The target was the tegument antigen from Schistosomatidae.

Target sequence: MDLLKSISWLIKEKKRWKTLFDPESTGRITLEKFSEVLGLQEEVINIQTAIQGNEMHDVNVIQSDMNTKMKLTICGLIDEGILIYHDDLKLVEFLKDELDKYFGKLWNVIIIYGRYWSRYCHETGYNFCFIKDDRIFLVYKIPDI

Starting binder: SLVLNMDFDKLGDDPRAVAEELRRQMSPREFMDFARFLARAYKNGELTREGRELFEAVKEELN

Predicted starting complex, target first:
Amino acid sequence: MDLLKSISWLIKEKKRWKTLFDPESTGRITLEKFSEVLGLQEEVINIQTAIQGNEMHDVNVIQSDMNTKMKLTICGLIDEGILIYHDDLKLVEFLKDELDKYFGKLWNVIIIYGRYWSRYCHETGYNFCFIKDDRIFLVYKIPDI
Amino acid sequence: SLVLNMDFDKLGDDPRAVAEELRRQMSPREFMDFARFLARAYKNGELTREGRELFEAVKEELN
């Protein structure tokens, strides 16, 4: 292997990311291209919608004792789920599975259209009921016993 | 429609520098959402070499 070929290889390896992300040297890259290079092709639509729809003005809290970090996490999961799942049953299954995985078991997720009356128990700090778009989400966790 | 301002001549092949720049351009919620998408793709074996390198750097930025 001659020296010039080895030097050329080293130069190409040092600019691997530049060559993949911005070969035209514009200093700009679309989120679509960025995600494609990373292997996020299936997630591009979800990423774009999450960023573009980052306002939470379509969320009206009905009742909650949940801390702000957890409420924001749940809203983010719902935004992701709405983009992926068009069936309300699949949407609630997704939300429950994610919540059970990351925040402990025994979560309940209910989508309600219209008026309702309810009485339920929940672990302190784990109740979040809100309106998003045209439906009510009732999200709460009961104690592990 | 979303465009990232990324100067790879300055950032080089440094996943930590790229992750820091992404954190600067995104809100905390947007960055957390992006990290979750990376984690899902990692779990499903979908990330490229660069995707895996960035995922490790992004995890470091999240405390």

All structures and shifts in binding described here were predicted, and none was measured.

## Variant 1

With F37->E + E46->D, predicted binding improved over the starting design. Both positions only grazed the target before and after, position 37 near its L40 and position 46 near its G39, so their own contacts explained little. Elsewhere, binder R29 and R36 gained salt bridges to target E98, which may have helped. This variant became the running best.

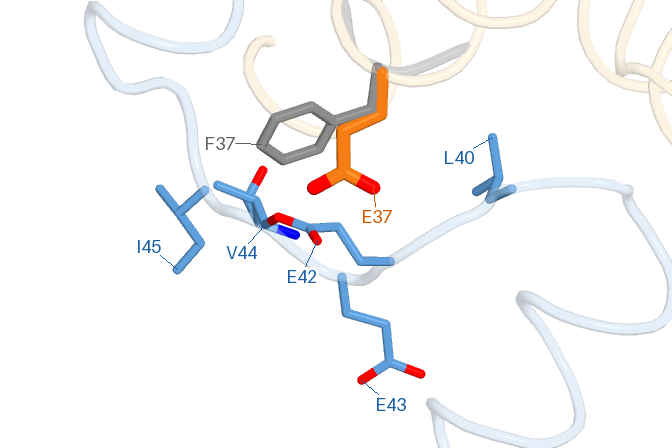
F37->E near target L40, E42, V44 and I45, with the old side chain gray, the new one orange and target residues blue. Only one of the repeated predictions is pictured each time, with dashes for its possible hydrogen bonds; the discussion ignores those that don't recur across predictions.

## Variant 2

Given E50->N + N63->R, binding was expected to be greatly diminished. In the binder's third helix, E50 had formed a salt bridge with target R16 and touched W17 and L20. The binder's terminal N63 had hydrogen-bonded to the backbone of target I84 and H86. No reliable pose emerged, so the new contacts were unknown, and both changes were dropped.

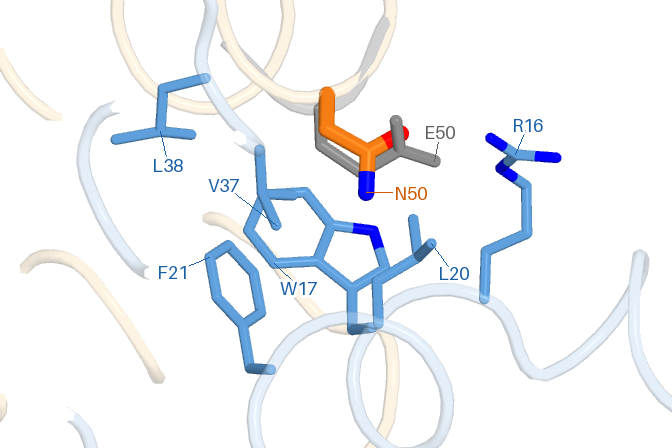
E50->N beside target R16, W17 and L20.

## Variant 3

The R29->E + D33->L + A39->V variant was set against the running best, and its predicted binding was inferior. All three changes lay in the binder's second helix. Reversing the charge at 29 removed the salt bridge to target E98, a plausible cost. In a shifted pose, leucine 33 found target I51, while valine 39 kept target L83 but lost E80 and I84. None was retained.

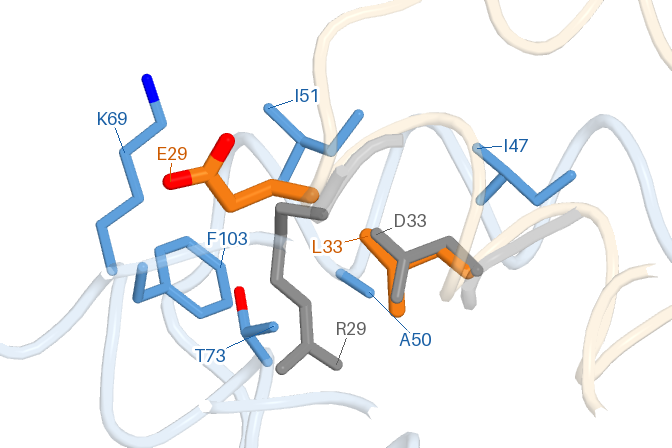
R29->E + D33->L with target I51, K69 and their neighbours.

## Variant 4

E50->F + L62->S appeared highly detrimental to modelled binding. Phenylalanine could not replace the charge that had paired with target R16, and serine lacked the hydrophobic bulk that had rested against target I84 and Y85. Either loss could have mattered, but there was no dependable pose to examine. The running best stood.

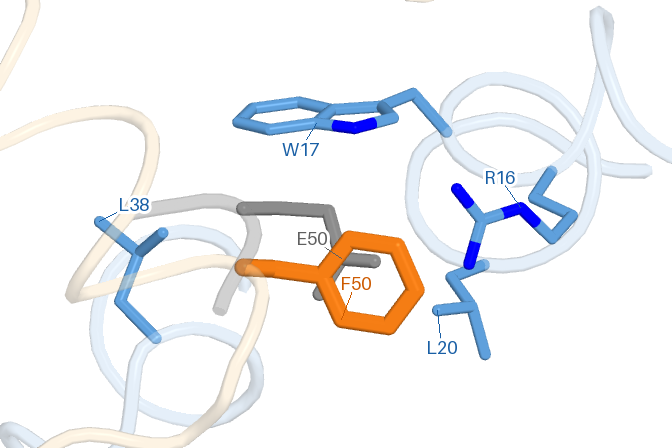
E50->F beside target R16, W17, L20 and L38.

## Variant 5

With A35->D + A41->I, predicted binding deteriorated relative to the running best. Both second-helix alanines had scarcely reached the target, whereas the aspartate hydrogen-bonded to target Y102 and the isoleucine met target L40. However, the pose shifted and binder R29 lost its salt bridge to target E98, suggesting that the larger side chains displaced the helix. The pair was discarded.

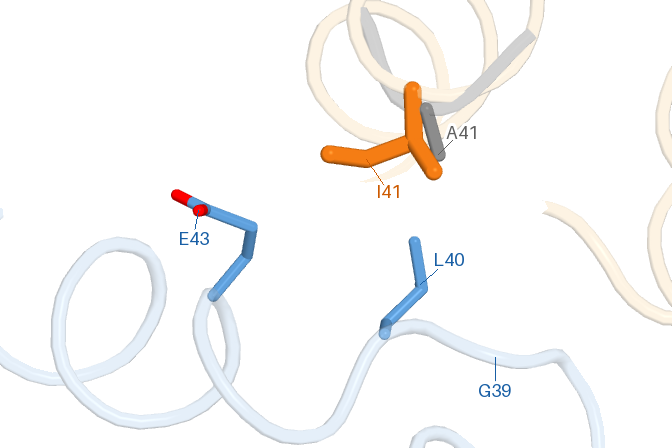
A41->I near target G39, L40 and E43.

## Variant 6

Given K43->Y + T48->Y, weaker binding was expected. Tyrosine 43 exchanged a salt bridge with target D79 for contact with L83. In the following binder loop, tyrosine 48 kept the main-chain bond to target L38 but lost the threonine's side-chain hydrogen bonds to the backbone of V37 and L38. Aromatic bulk apparently did not repay these polar losses, and neither change was kept.

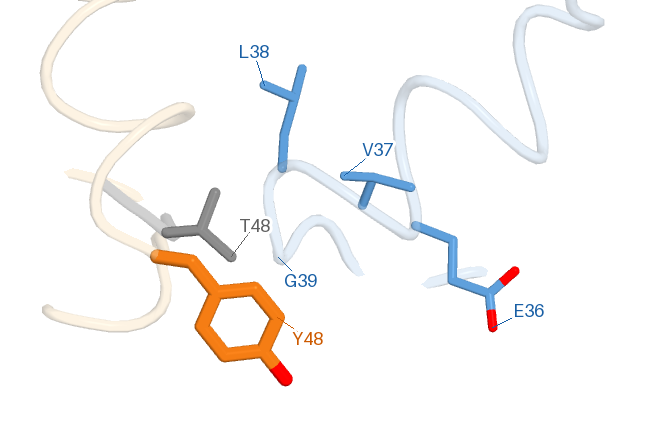
T48->Y beside target V37, L38 and G39.

## Variant 7

Set against the running best, the M6->L + E37->R variant showed superior computed binding. Leucine 6 preserved the backbone bond to target G27 and added hydrophobic contact with target F34. Where glutamate 37 had only skimmed the surface, arginine hydrogen-bonded to target S35 and the Q41 backbone and lay against L40 and E43. Its length and charge plausibly suited this acidic stretch, although either change could have produced the gain. Both were carried forward.

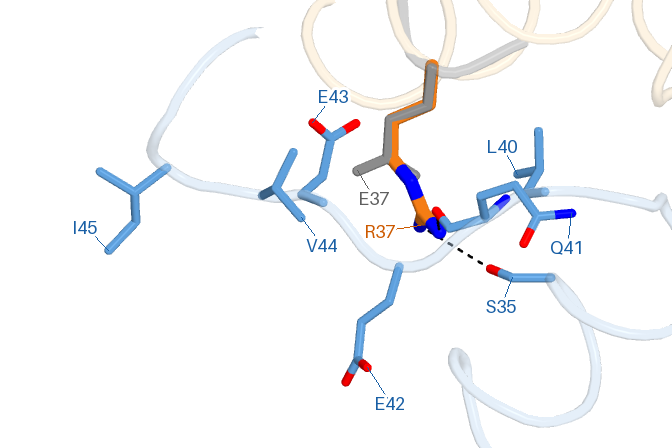
E37->R among target S35, L40, Q41 and E43.

## Variant 8

A39->V + K43->R + L62->Q appeared harmful to predicted binding. Binder positions 39 and 62 kept their partners, though the latter now placed a polar amide against target I84 and Y85. Arginine 43 traded the lysine's salt bridges with target E55 and D79 for one with E80, so preserving charge did not preserve pairing. The cause remained unresolved, and all three were dropped.

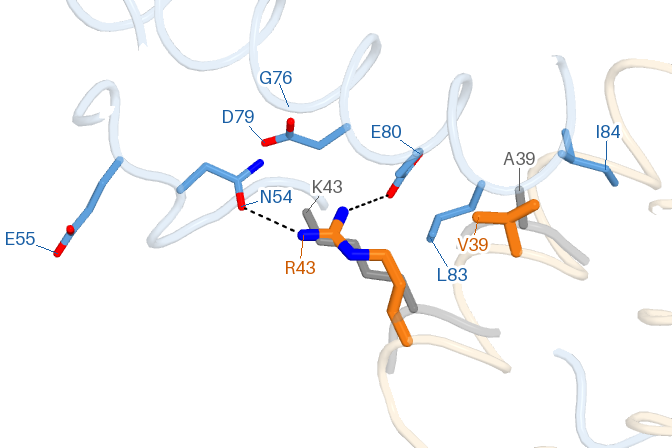
K43->R + A39->V with target E55, D79, E80 and L83.

## Variant 9

With R23->Q + A41->G + D46->T, modelled binding improved on the running best. Binder position 23 made no lasting contact in either form, and glycine 41 gave up only a marginal one. Threonine replaced a loosely engaged loop aspartate, hydrogen-bonding to the backbone of target G39 and resting against Q41. It offered the likeliest explanation, though it was never tested alone. All three entered the running best.

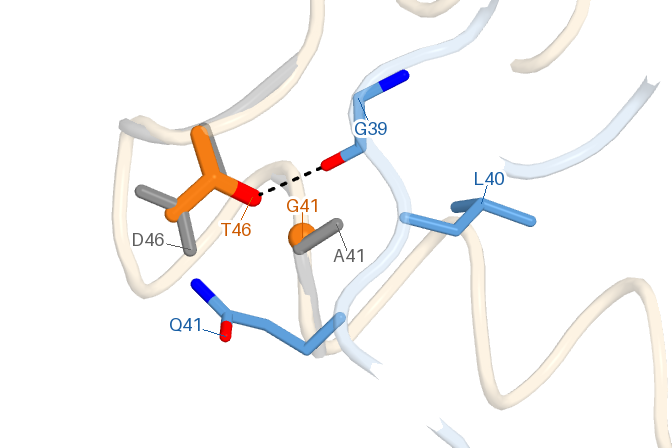
D46->T + A41->G beside target G39, L40 and Q41.

## Variant 10

Given R37->M + E50->N, diminished binding was expected. Methionine lost the arginine's hydrogen bonds to target S35 and Q41. Asparagine formed a hydrogen bond to target W17 but gave up the R16 salt bridge and contact with L20 and F21. Removing the two charged side chains probably cost more than the new bond returned. Neither change was adopted.

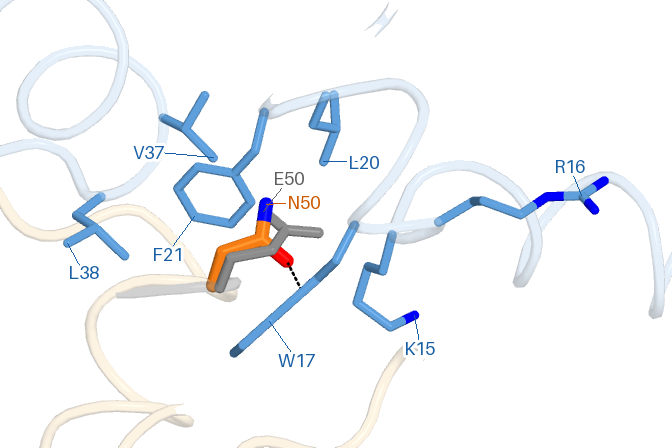
E50->N among target R16, W17, F21 and V37.

## Variant 11

The D13->Y + P15->I variant was inferior to the running best in predicted binding. Binder D13 had hydrogen-bonded to the backbone of target R16 and W17, as aspartates often do at the start of a helix. Tyrosine touched target K14 and W17 without those bonds. Isoleucine 15 still met target W17, making the lost aspartate the more evident cost. The running best was retained.

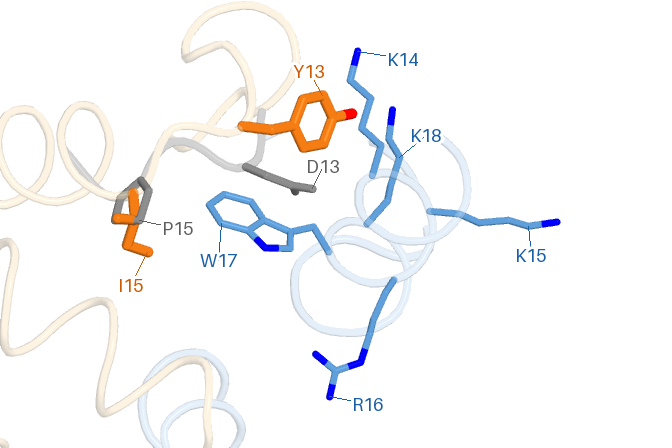
D13->Y + P15->I beside target K14, R16 and W17.

## Variant 12

L47->F + R49->L appeared detrimental to computed binding. Phenylalanine made firmer contact with target L40. Leucine removed a positive charge close to target R16, but also most of the contact with it. Between the two, binder T48 lost its hydrogen bond to target V37, suggesting that a disturbed loop outweighed any relief of repulsion. Both changes were set aside.

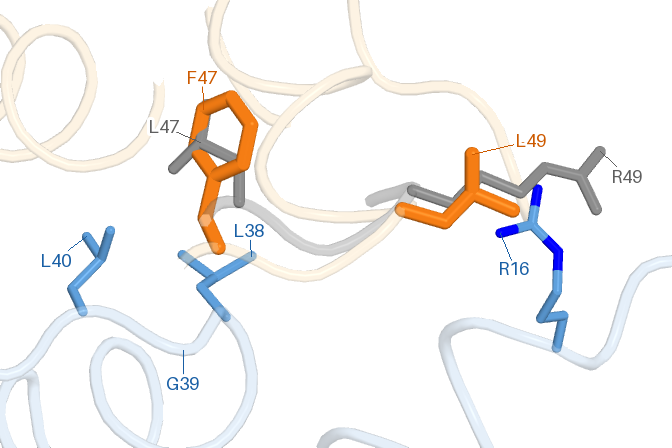
L47->F + R49->L near target R16, L38 and L40.

## Variant 13

With L6->R + E50->K, predicted binding deteriorated sharply. Arginine 6 held neither of the leucine's contacts, with target G27 and F34, and binder L2 and L4 lost their backbone bonds to target L31 and I29. Lysine 50 still touched target W17 and L20 but could not pair with R16. Both the strand pairing and the salt bridge may have mattered, and neither change was kept.

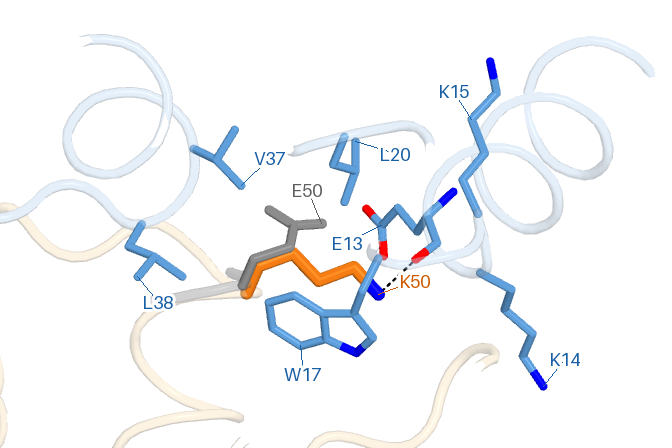
E50->K with target K15, W17 and L20.

## Variant 14

Given L4->P + T46->E, binding was expected to weaken. Proline, which has no backbone amide hydrogen, still touched target F34 but lost the strand bond to I29, and binder L2 and V3 lost contacts too. Glutamate 46 stayed against target Q41 without the threonine's bond to G39. Lost bonds to the target backbone probably explained the decline. The running best stood.

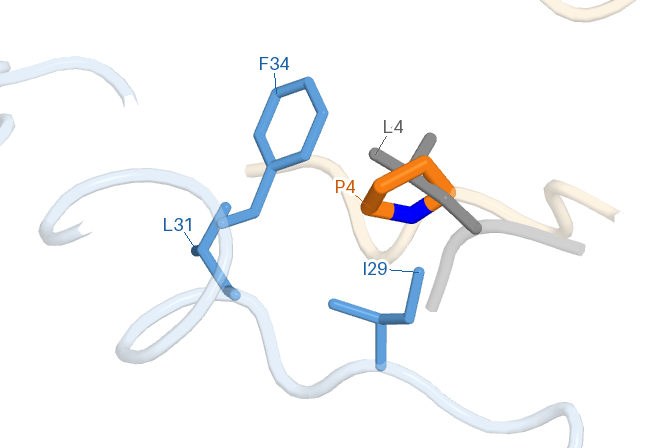
L4->P beside target I29, L31 and F34.

## Variant 15

Set against the running best, the F55->M + L62->F + N63->R variant was far inferior in modelled binding. Methionine 55 kept target L83 but lost I84, while phenylalanine 62 retained the leucine's partners. Arginine 63 merely brushed target H86, giving up hydrogen bonds to I84 and K90. Both variants containing N63->R fared very poorly, which implicated that change without isolating it. All three were discarded.

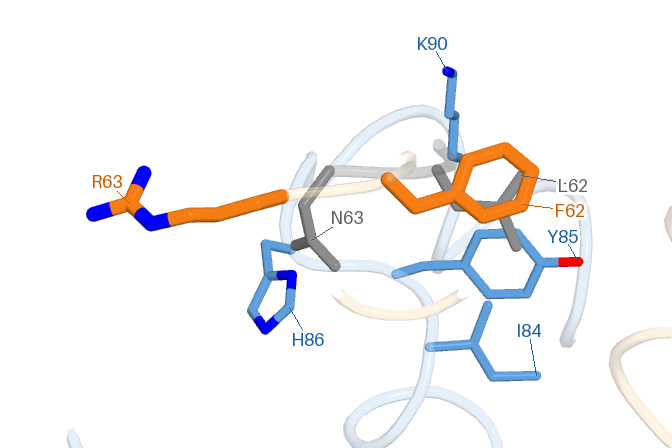
L62->F + N63->R near target I84, Y85, H86 and K90.

## Variant 16

D13->E + P15->W appeared unfavourable for predicted binding. Tryptophan reached target F21 as well as W17, but glutamate lost the aspartate's bonds to the backbone of target R16 and W17. As tyrosine had also lost them, binder position 13 seemed to need aspartate's short reach, although P15 was replaced both times. Neither change was retained.

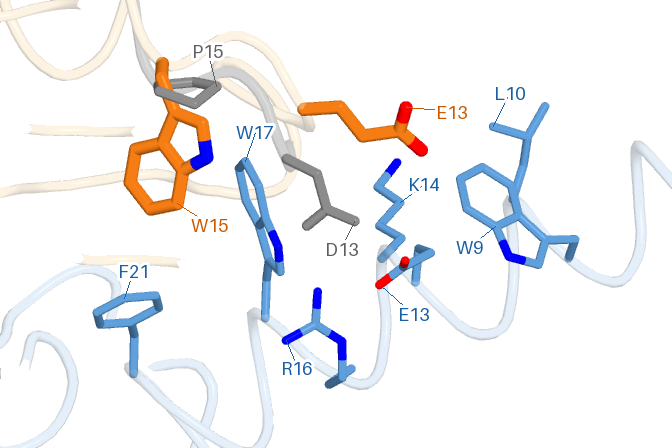
D13->E + P15->W beside target R16, W17 and F21.

## The final design

Variant 9 was the best overall, with predicted binding far better than at the start and a confidently modelled interface. Its net changes were M6->L + R23->Q + F37->R + A41->G + E46->T.

Final binder: SLVLNLDFDKLGDDPRAVAEELQRQMSPREFMDFARRLARGYKNGTLTREGRELFEAVKEELN

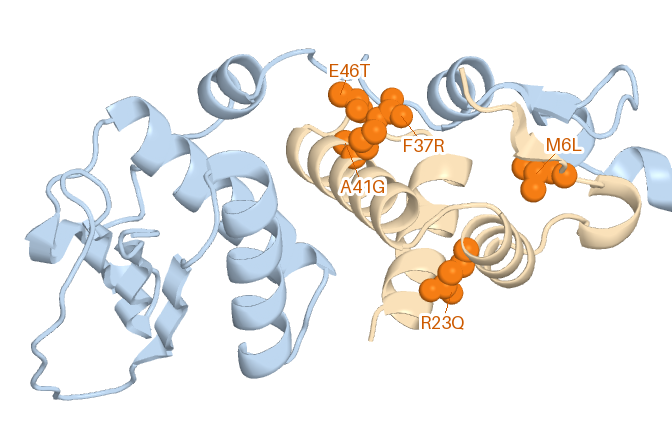
The whole final complex, with the target pale blue, the binder pale orange and side chains that differ from the start as orange spheres.

The predictions favoured a binder whose L2, L4 and L6 paired with the target backbone at L31, I29 and G27. Hydrophobic binder residues covered three patches: F8, P15 and V18 met target W17; L22, F34 and L54 gathered around target F34; and A39, F55 and L62 lay along target L83 to Y85.

Around these, the favoured designs matched charges, with binder E50 and E53 facing target R16, and binder R29, R36, R40 and K43 facing the acidic target residues D79, E80 and E98. Short polar side chains at binder D13, T46, T48 and N63, together with the longer R37, hydrogen-bonded to the target backbone.

Because changes always came in groups, individual preferences remained inferences. The predictions argued against proline in the binder's strand, arginine at 6 or 63, loss of the negative charge at 50, enlargement of the small residues at 35, 39 and 41, and bulkier replacements for the short side chains that bonded to the target backbone.